Fitting a minibinder to a surface of strands and loops

A binder that settles on a mixed surface has to cover greasy side chains while compensating every polar group it takes away from water. That is the problem posed by this site, built mostly of strands and loops, on a surface-adhesin protein E-like domain-containing protein from an Actinomycetota bacterium. All structures and binding effects described here are computed, and none is measured.

The target sequence: MVLLLLLVSMNVLAELNKAFESADGFAEWSSVFESVDGNETIYVDFKSIRKIGNNKVELWYLLDFKKTQQSVNYSYLSSVMHDEFDCDKKIIHMLNLSFYSANMRSGEVVWSNSNIKEKPQSIMVGTSTETVFKLACGKK

The starting binder, a helical protein of 83 residues: MKEEIKKFLEELKEALEEHGVDPDAFFEIFQEALESDDDDLSDFVQALAELFGDVDDDVEVLIVRMERSLREIKQLLAAEEEQ

Predicted structure:
């Protein structure tokens, strides 16, 4: 143990940590919503919440499913969202969407889109999307 | 609630028109899915795929948005029914 610690300097640990954080999903998932039927659970990476301008925040969050979800071309058990919220206007803008073949962002990435062209949309009161919005924007 | 659903549907109508899709045909599919007790959305997704024809990466995102909205609205309507 002591020899291992001496071989791993603070600079090496910093470089390894950067590699894990860059594109790898070194996320810390906290459960914030569960659907009534228990199929869908939403997790937020609170460390990913960043302010990106006046009254706008971005974050990464995850939808996890007990039952395999089917898009047109893909099957998945979890999806990861990178979204921007306008905290004043209560608007969501999707930036990135990825499908994973297994639960909790595990298995393989079966599809992703990082060039989403959908326009920002309104957020409905009482929805799970509003739950994530309130947490990201620090609202009650 | 009804005003927010209306606003959501108007925003979806705009997205559908940008993809060259008849909003009325979408409305029938969405309404049928809302009234269904089936918690498996594969029929809904298949109907949307047929409506769009060629499902590229942009349409996949829109379908995921529609699926999520359908789940959210079903949960809102179920919660209101218990009141």
């Amino acid at each position: 143990m002591v020899l291992l610690l001496l071989l791993v300097s603070m600079n090496v640990l910093a470089e390894l940590n950067k590699a894990f954080e860059s594109a790898d999903g070194f996320a810390e998932w906290s459960s914030v919503f569960e659907s009534v039927d228990g199929n869908e659970t939403i997790y937020v990476d609170f460390k990913s919440i960043r302010k990106i301008g006046n009254n706008k925040v971005e974050l990464w969050y995850l939808l996890d499913f007990k039952k395999t979800q089917q898009s047109v071309n893909y099957s998945y058990l979890s999806s990861v969202m990178h979204d921007e919220f306008d905290c004043d206007k209560k608007i969501i803008h999707m930036l990135n969407l990825s499908f994973y073949s297994a639960n909790m962002r595990s298995g393989e990435v079966v599809w992703s889109n990082s060039n989403i062209k959908e326009k920002p949309q309104s957020i409905m009161v009482g929805t799970s999307t509003e739950t994530v919005f309130k947490l990201a924007c620090g609202k009650k | 609630m009804k005003e927010e659903i209306k606003k959501f549907l108007e925003e979806l109508k705009e997205a559908l028109e940008e993809h060259g899709v008849d909003p009325d045909a979408f409305f029938e599919i969405f309404q049928e899915a809302l009234e269904s007790d089936d918690d498996d959305l594969s029929d809904f997704v298949q109907a949307l795929a047929e409506l769009f024809g060629d499902v590229d990466d942009d349409v996949e995102v829109l379908i995921v948005r529609m699926e999520r909205s359908l789940r959210e609205i079903k949960q809102l309507l179920a919660a209101e029914e218990e009141q």

Each variant is built on the baseline, the best design so far, and compared with it. Substitutions are always in the binder, and target residues are labelled as such.

Q: What does Val64Ile + Arg68Asn do in helix 4?

A: Predicted affinity falls. Ile64 keeps valine's contacts with target Leu97 and Phe99 and adds Ser71. Arg68 hydrogen-bonds to target Tyr61 and Thr129 and lies against Leu63, whereas the shorter Asn68 finds no lasting partner. Lost reach is the likelier cause.

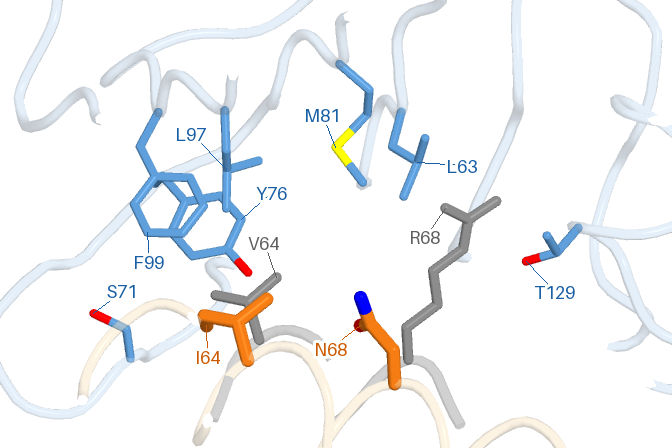
Val64Ile + Arg68Asn, with old side chains in gray and new ones in orange, near target Leu63, Leu97, Phe99 and Thr129 in blue. The close-ups each come from a single predicted structure, whose polar contacts are dashed; the text counts only contacts that most of the models share.

Q: How does Glu60Arg + Glu72Arg fare?

A: Predicted affinity falls sharply. Position 60 trades hydrogen bonds to target Ser71 and Asn73 for one to the Val72 backbone. Position 72 gains a salt bridge with target Glu40 but loses its bonds to Ser128 and Thr129. Glutamate accepts hydrogen bonds and arginine donates them, which probably makes it a poor substitute at one or both positions.

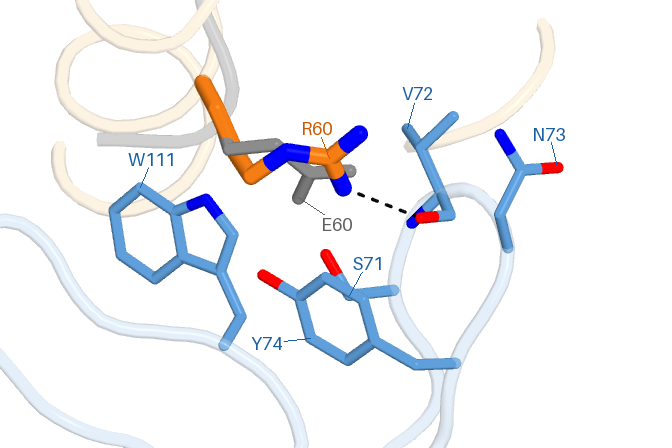
Glu60Arg beside target Ser71, Val72, Asn73, Tyr74 and Trp111.

Q: What comes of Glu11Phe + His19Asn + Gln46Glu + Asp57Glu?

A: The result is a fall in predicted affinity. In helix 1, Phe11 touches target Gln121 but cannot make glutamate's hydrogen bonds to Ser122. In helix 4, Glu57 only brushes target Trp111 and Asn113, both hydrogen-bonded before. Positions 19 and 46 contribute little contact either way, and no single substitution can be blamed.

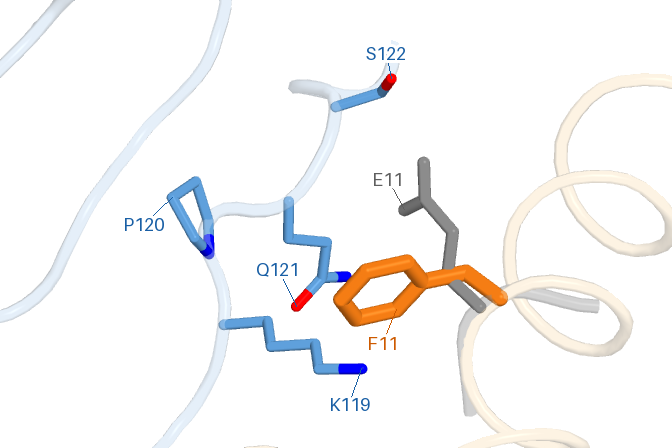
Glu11Phe near target Gln121 and Ser122.

Q: What about Phe8Ile + Arg68Tyr?

A: Predicted affinity holds steady. Ile8, in helix 1, keeps contact with target Met124 and adds Ser122. Tyr68 gives up the bonds to target Tyr61 and Thr129, but stays against Leu63 and bonds to Ser128. A large side chain with a polar tip may be able to stand in for arginine.

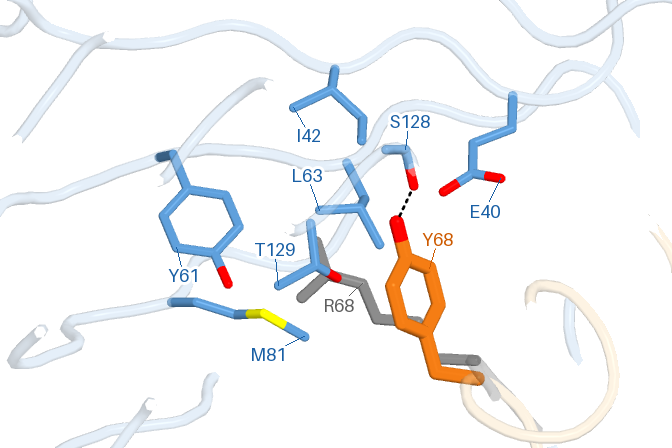
Arg68Tyr among target Tyr61, Leu63, Ser128 and Thr129.

Q: What is the effect of Glu4Asp + Glu11Asn in helix 1?

A: There is little change in predicted affinity. Asp4 preserves the hydrogen bond to the backbone of target Val125 and leans toward Met124. Asn11 loses its bonds to target Ser122, which suggests that they are dispensable here.

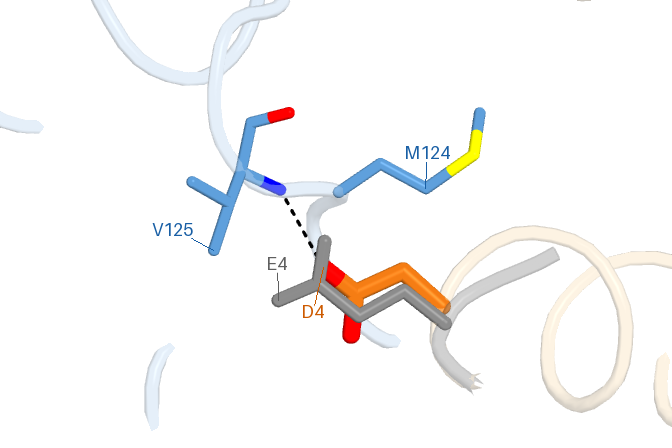
Glu4Asp beside target Met124 and Val125.

Q: What happens with Lys7Leu + Val61Trp?

A: Predicted affinity falls a long way. Leu7, in helix 1, still touches target Ser122 but cannot hydrogen-bond to it. In helix 4, Val61 nestles among target Met94, Trp111, Asn113 and Ile116; tryptophan leaves Trp111 and Asn113 for Leu97 and Glu118. Binder Arg65 also loses its salt bridge to that glutamate, so the large ring may be crowding its surroundings.

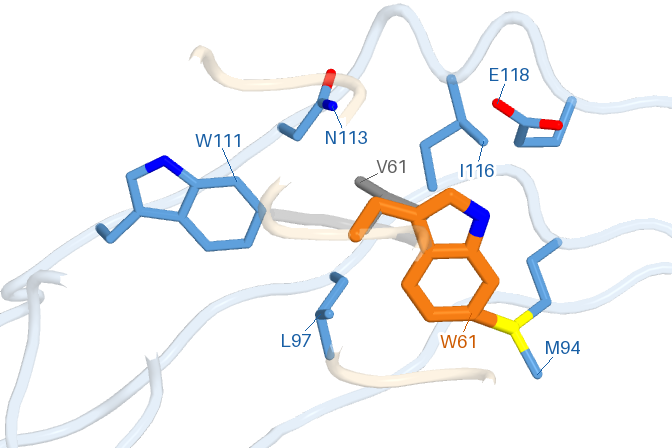
Val61Trp among target Met94, Leu97, Trp111, Ile116 and Glu118.

Q: Where does Glu11Ser + Asp58Tyr lead?

A: To a large fall in predicted affinity. Ser11 bonds to target Gln121 in place of Ser122. Tyr58, in helix 4, rests against target Lys117 and Glu118, without aspartate's salt bridge to the lysine. Since losing the Ser122 bonds was tolerated with Asn11, suspicion leans toward the tyrosine.

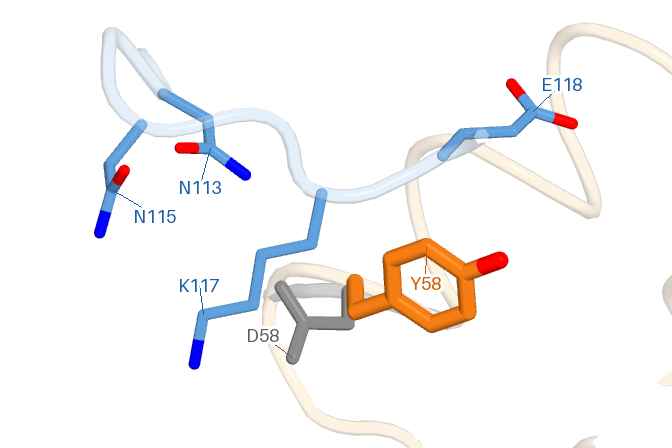
Asp58Tyr near target Lys117 and Glu118.

Q: How does the binder respond to Ile5Tyr + Arg65Phe + Arg68Tyr + Arg71His?

A: Its predicted affinity falls. Position 5 remains at the fringe of target Met124, while Tyr68 fits against target Leu63, Phe65 and Met81 and bonds to Tyr76 and Ser79. However, binder positions 65 and 71 lose their salt bridges to target Glu118 and Glu40, with His71 bonding to Asp37 instead. Removing three arginines near acidic residues may cost more than the rings return.

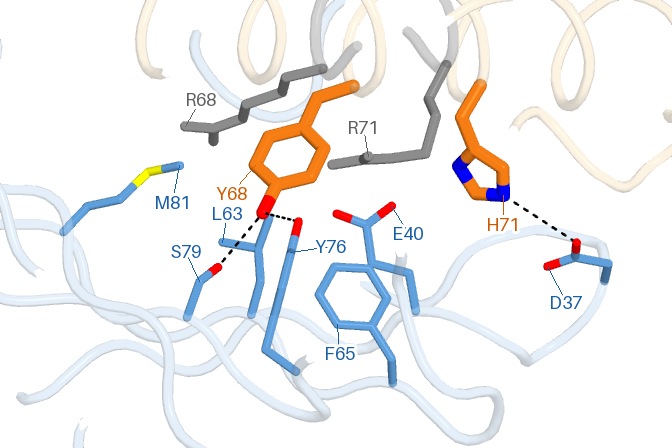
Arg68Tyr + Arg71His near target Asp37, Glu40, Leu63, Tyr76 and Ser79.

Q: What does Glu72Leu + Ile73Lys do in helix 4?

A: Predicted affinity falls steeply. Leu72 touches target Gly126 and Thr127 but has no way to hydrogen-bond to Ser128 and Thr129. Lys73 abandons isoleucine's hydrophobic contact with target Met124. Both replacements of Glu72 accompany large losses, pointing to its carboxylate, though neither is tested alone.

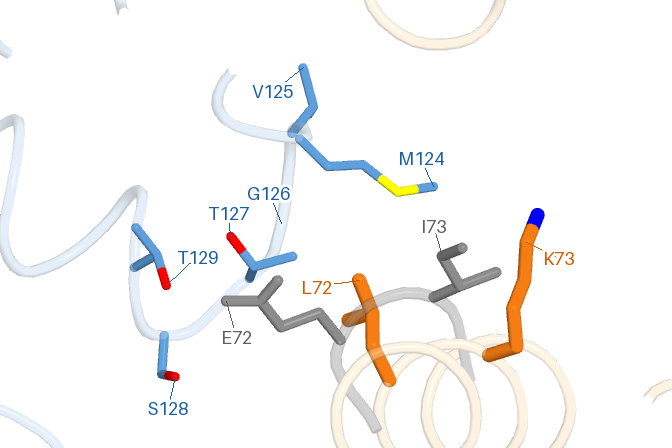
Glu72Leu + Ile73Lys along target Met124 through Thr129.

Q: What follows from Arg68Val + Arg71His?

A: A fall in predicted affinity. Val68 makes no sustained contact, and His71 only skims target Ser35, Asp37 and Glu40. Both seem too short to replace the arginines' hydrogen bonds and salt bridge.

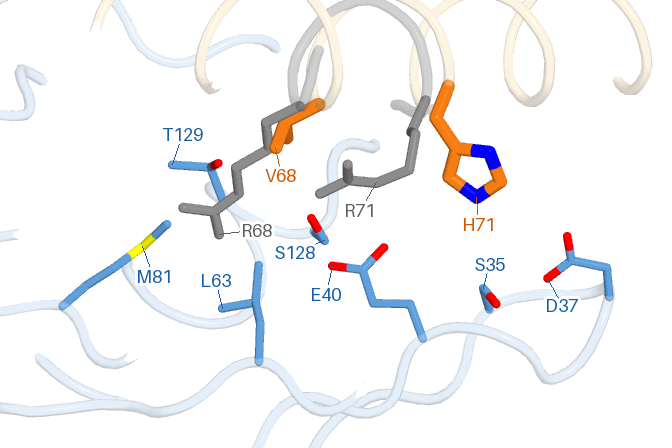
Arg68Val + Arg71His near target Asp37, Glu40, Leu63 and Thr129.

Q: How does Val45Asp + Asp58Tyr turn out?

A: Predicted affinity falls heavily. Val45, in helix 3, sits against target Ser71 and Val72, which aspartate hardly reaches, and a charge is a poor match for a valine neighbour. Tyr58 again gives up the salt bridge to target Lys117. Either could contribute, and the starting design remains the baseline.

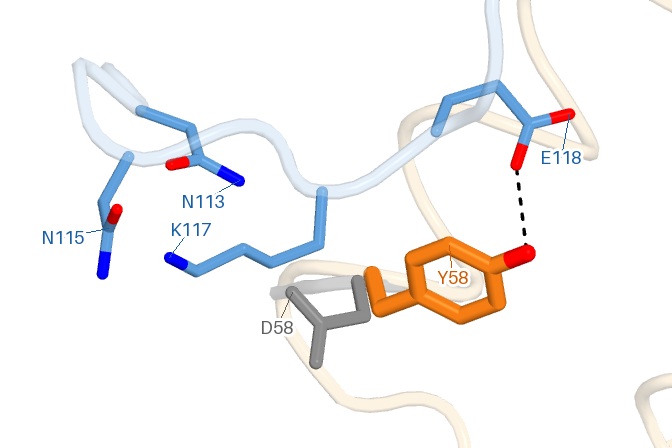
Asp58Tyr beside target Asn115, Lys117 and Glu118.

Q: What is the effect of Glu4Asp + Val64Phe?

A: Predicted affinity rises, and this variant becomes the baseline. Phe64 keeps target Leu97 and Phe99 and extends to Ser79, Met81 and Met94. Asp4 retains its bond to the target Val125 backbone and adds contact with Met124. Because Asp4 appeared earlier in a neutral variant, the likelier source of the gain is the ring covering a hydrophobic patch that valine only partly fills.

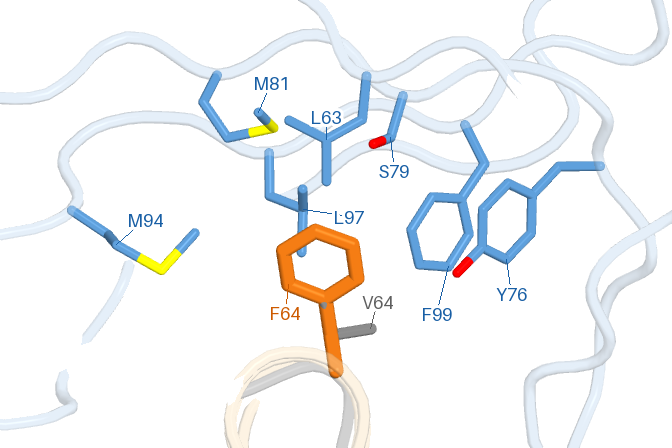
Val64Phe among target Ser79, Met81, Met94, Leu97 and Phe99.

Q: What happens with Phe8Val + Asp58Gln?

A: Predicted affinity rises, so both substitutions are carried forward. Val8 keeps target Met124 and adds Ser122. Asp58 merely rests against target Lys117 in the outgoing baseline, while Gln58 hydrogen-bonds to the backbone of Asn115 and Lys117. A flexible amide may suit this loop better than a short acid or a ring, though Val8 could share the credit.

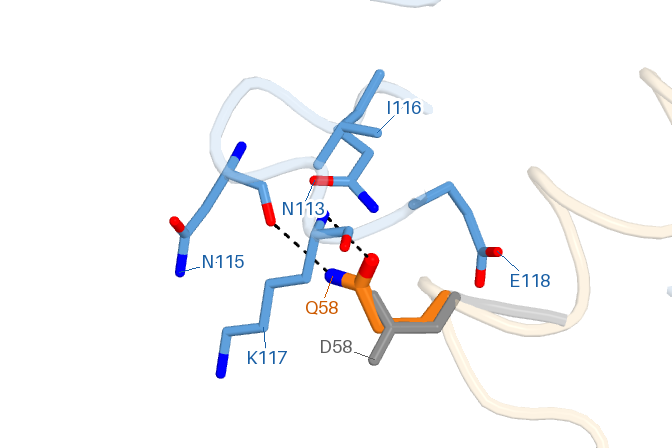
Asp58Gln beside target Asn115, Ile116 and Lys117.

Q: What about Glu18Ala + Asp57Glu?

A: Predicted affinity is essentially unchanged, and the baseline stays. Ala18, in helix 1, drops the salt bridge to target Lys119. Glu57 loses target Trp111 but keeps its backbone bond to Asn113. Neither lost interaction appears essential.

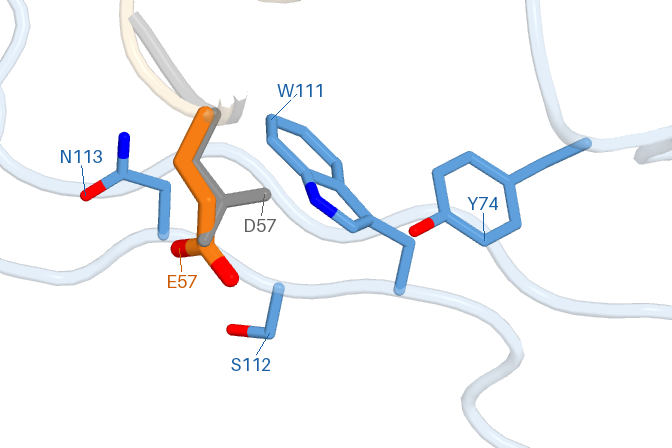
Asp57Glu near target Trp111 and Asn113.

Q: What comes of Leu12His + Glu18Asp + Asp40Asn + Leu41Asn?

A: A rise in predicted affinity makes this the new baseline. In helix 1, His12 gains a hydrogen bond to target Gln121, and Asp18 keeps the salt bridge to Lys119. In a binder loop, Asn40 newly bonds to the backbone of target Thr68 and touches Gln69, while position 41 stays clear of the target. The added polar contacts plausibly help, but their shares cannot be separated.

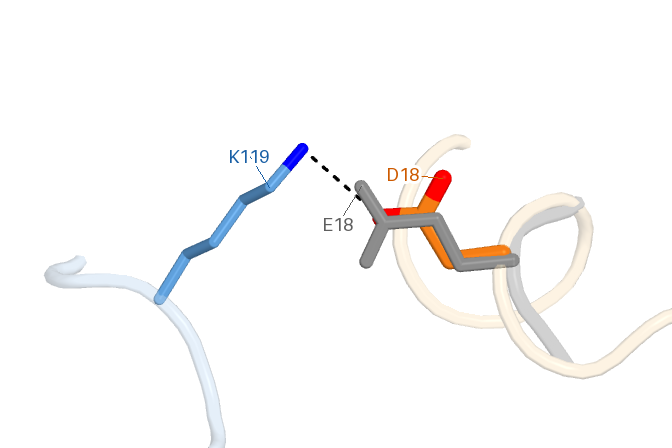
Glu18Asp beside target Lys119.

Q: How does Lys7Leu + Val55Ile fare?

A: Predicted affinity stays level, and neither is kept. Leu7 touches target Ser122, as lysine does in this baseline, and the loop residue Ile55 meets target Val72 just as valine does. This tolerance of Leu7 hints that Trp61 drove the earlier loss, although the baseline has since changed.

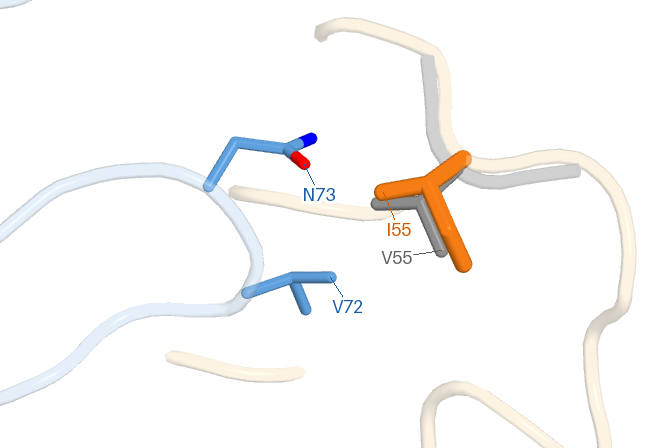
Val55Ile beside target Val72 and Asn73.

Q: What does Lys2Trp + Asp4Phe + Val45Glu + Arg68Ile do?

A: Predicted affinity falls. Position 2 stays out of contact, and Phe4 loses the bond to the target Val125 backbone. Glu45 keeps its contacts but puts a charge beside target Val72. Ile68 touches target Leu63 without bonding to Tyr61 or Thr129. The missing hydrogen bonds are a plausible cause.

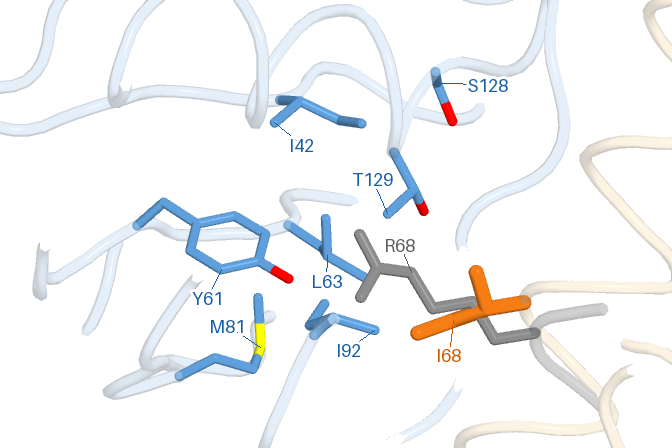
Arg68Ile near target Tyr61, Leu63 and Thr129.

Q: What is the effect of Arg65Ser + Ile73Val?

A: Predicted affinity hardly moves, leaving the baseline in place. Val73 preserves the contact with target Met124. Ser65 only grazes target Met94, losing contact with Gln121 and a bond to the Lys119 backbone. The contacts do not explain why this costs so little.

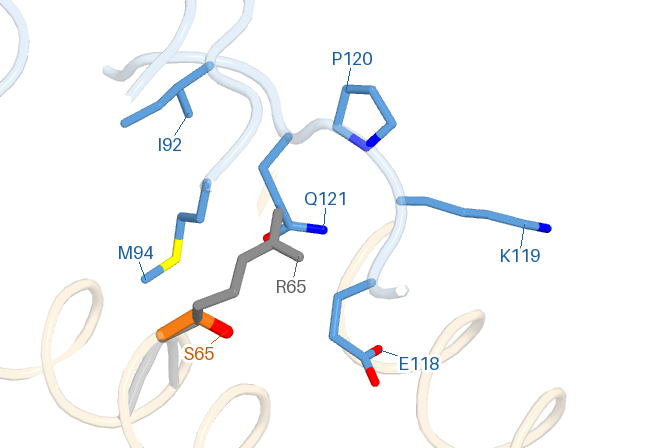
Arg65Ser near target Met94, Lys119 and Gln121.

The best design overall carries Glu4Asp + Phe8Val + Leu12His + Glu18Asp + Asp40Asn + Leu41Asn + Asp58Gln + Val64Phe. Its predicted affinity is far above that of the start, and its interface is modelled with confidence.

Its sequence: MKEDIKKVLEEHKEALEDHGVDPDAFFEIFQEALESDDDNNSDFVQALAELFGDVDDQVEVLIFRMERSLREIKQLLAAEEEQ

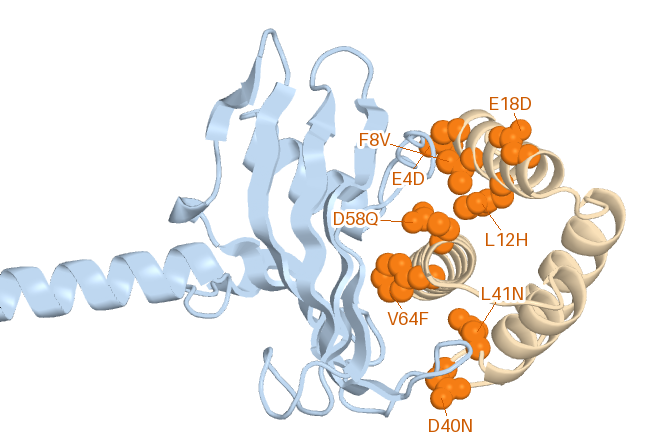
The final complex, with the target in pale blue, the binder in pale orange and side chains that differ from the start as orange spheres.

For this target, the predictions favor an interface carried by helix 4, with a hydrophobic centre and polar flanks. They favor an aromatic ring at binder position 64, over target Met81, Met94, Leu97 and Phe99, beside a compact valine at 61. Around that centre they favor glutamates at 60 and 72 to accept hydrogen bonds, glutamine at 58 to reach the target backbone, a long side chain with a polar tip at 68, and arginine at 71 facing target Glu40.

Farther out, the favored designs keep small hydrophobic residues at binder positions 45 and 73, an acid at 4, and hydrogen-bonding groups at 12 and 40. Positions 7, 18, 55, 57 and 65 each tolerate some change. Because substitutions come in groups, these preferences are inferences. On that basis, the predictions argue against bulky rings at 58 or 61, short or purely hydrophobic side chains at 68, charges at 45 or 73, and removing the carboxylates at 60 and 72.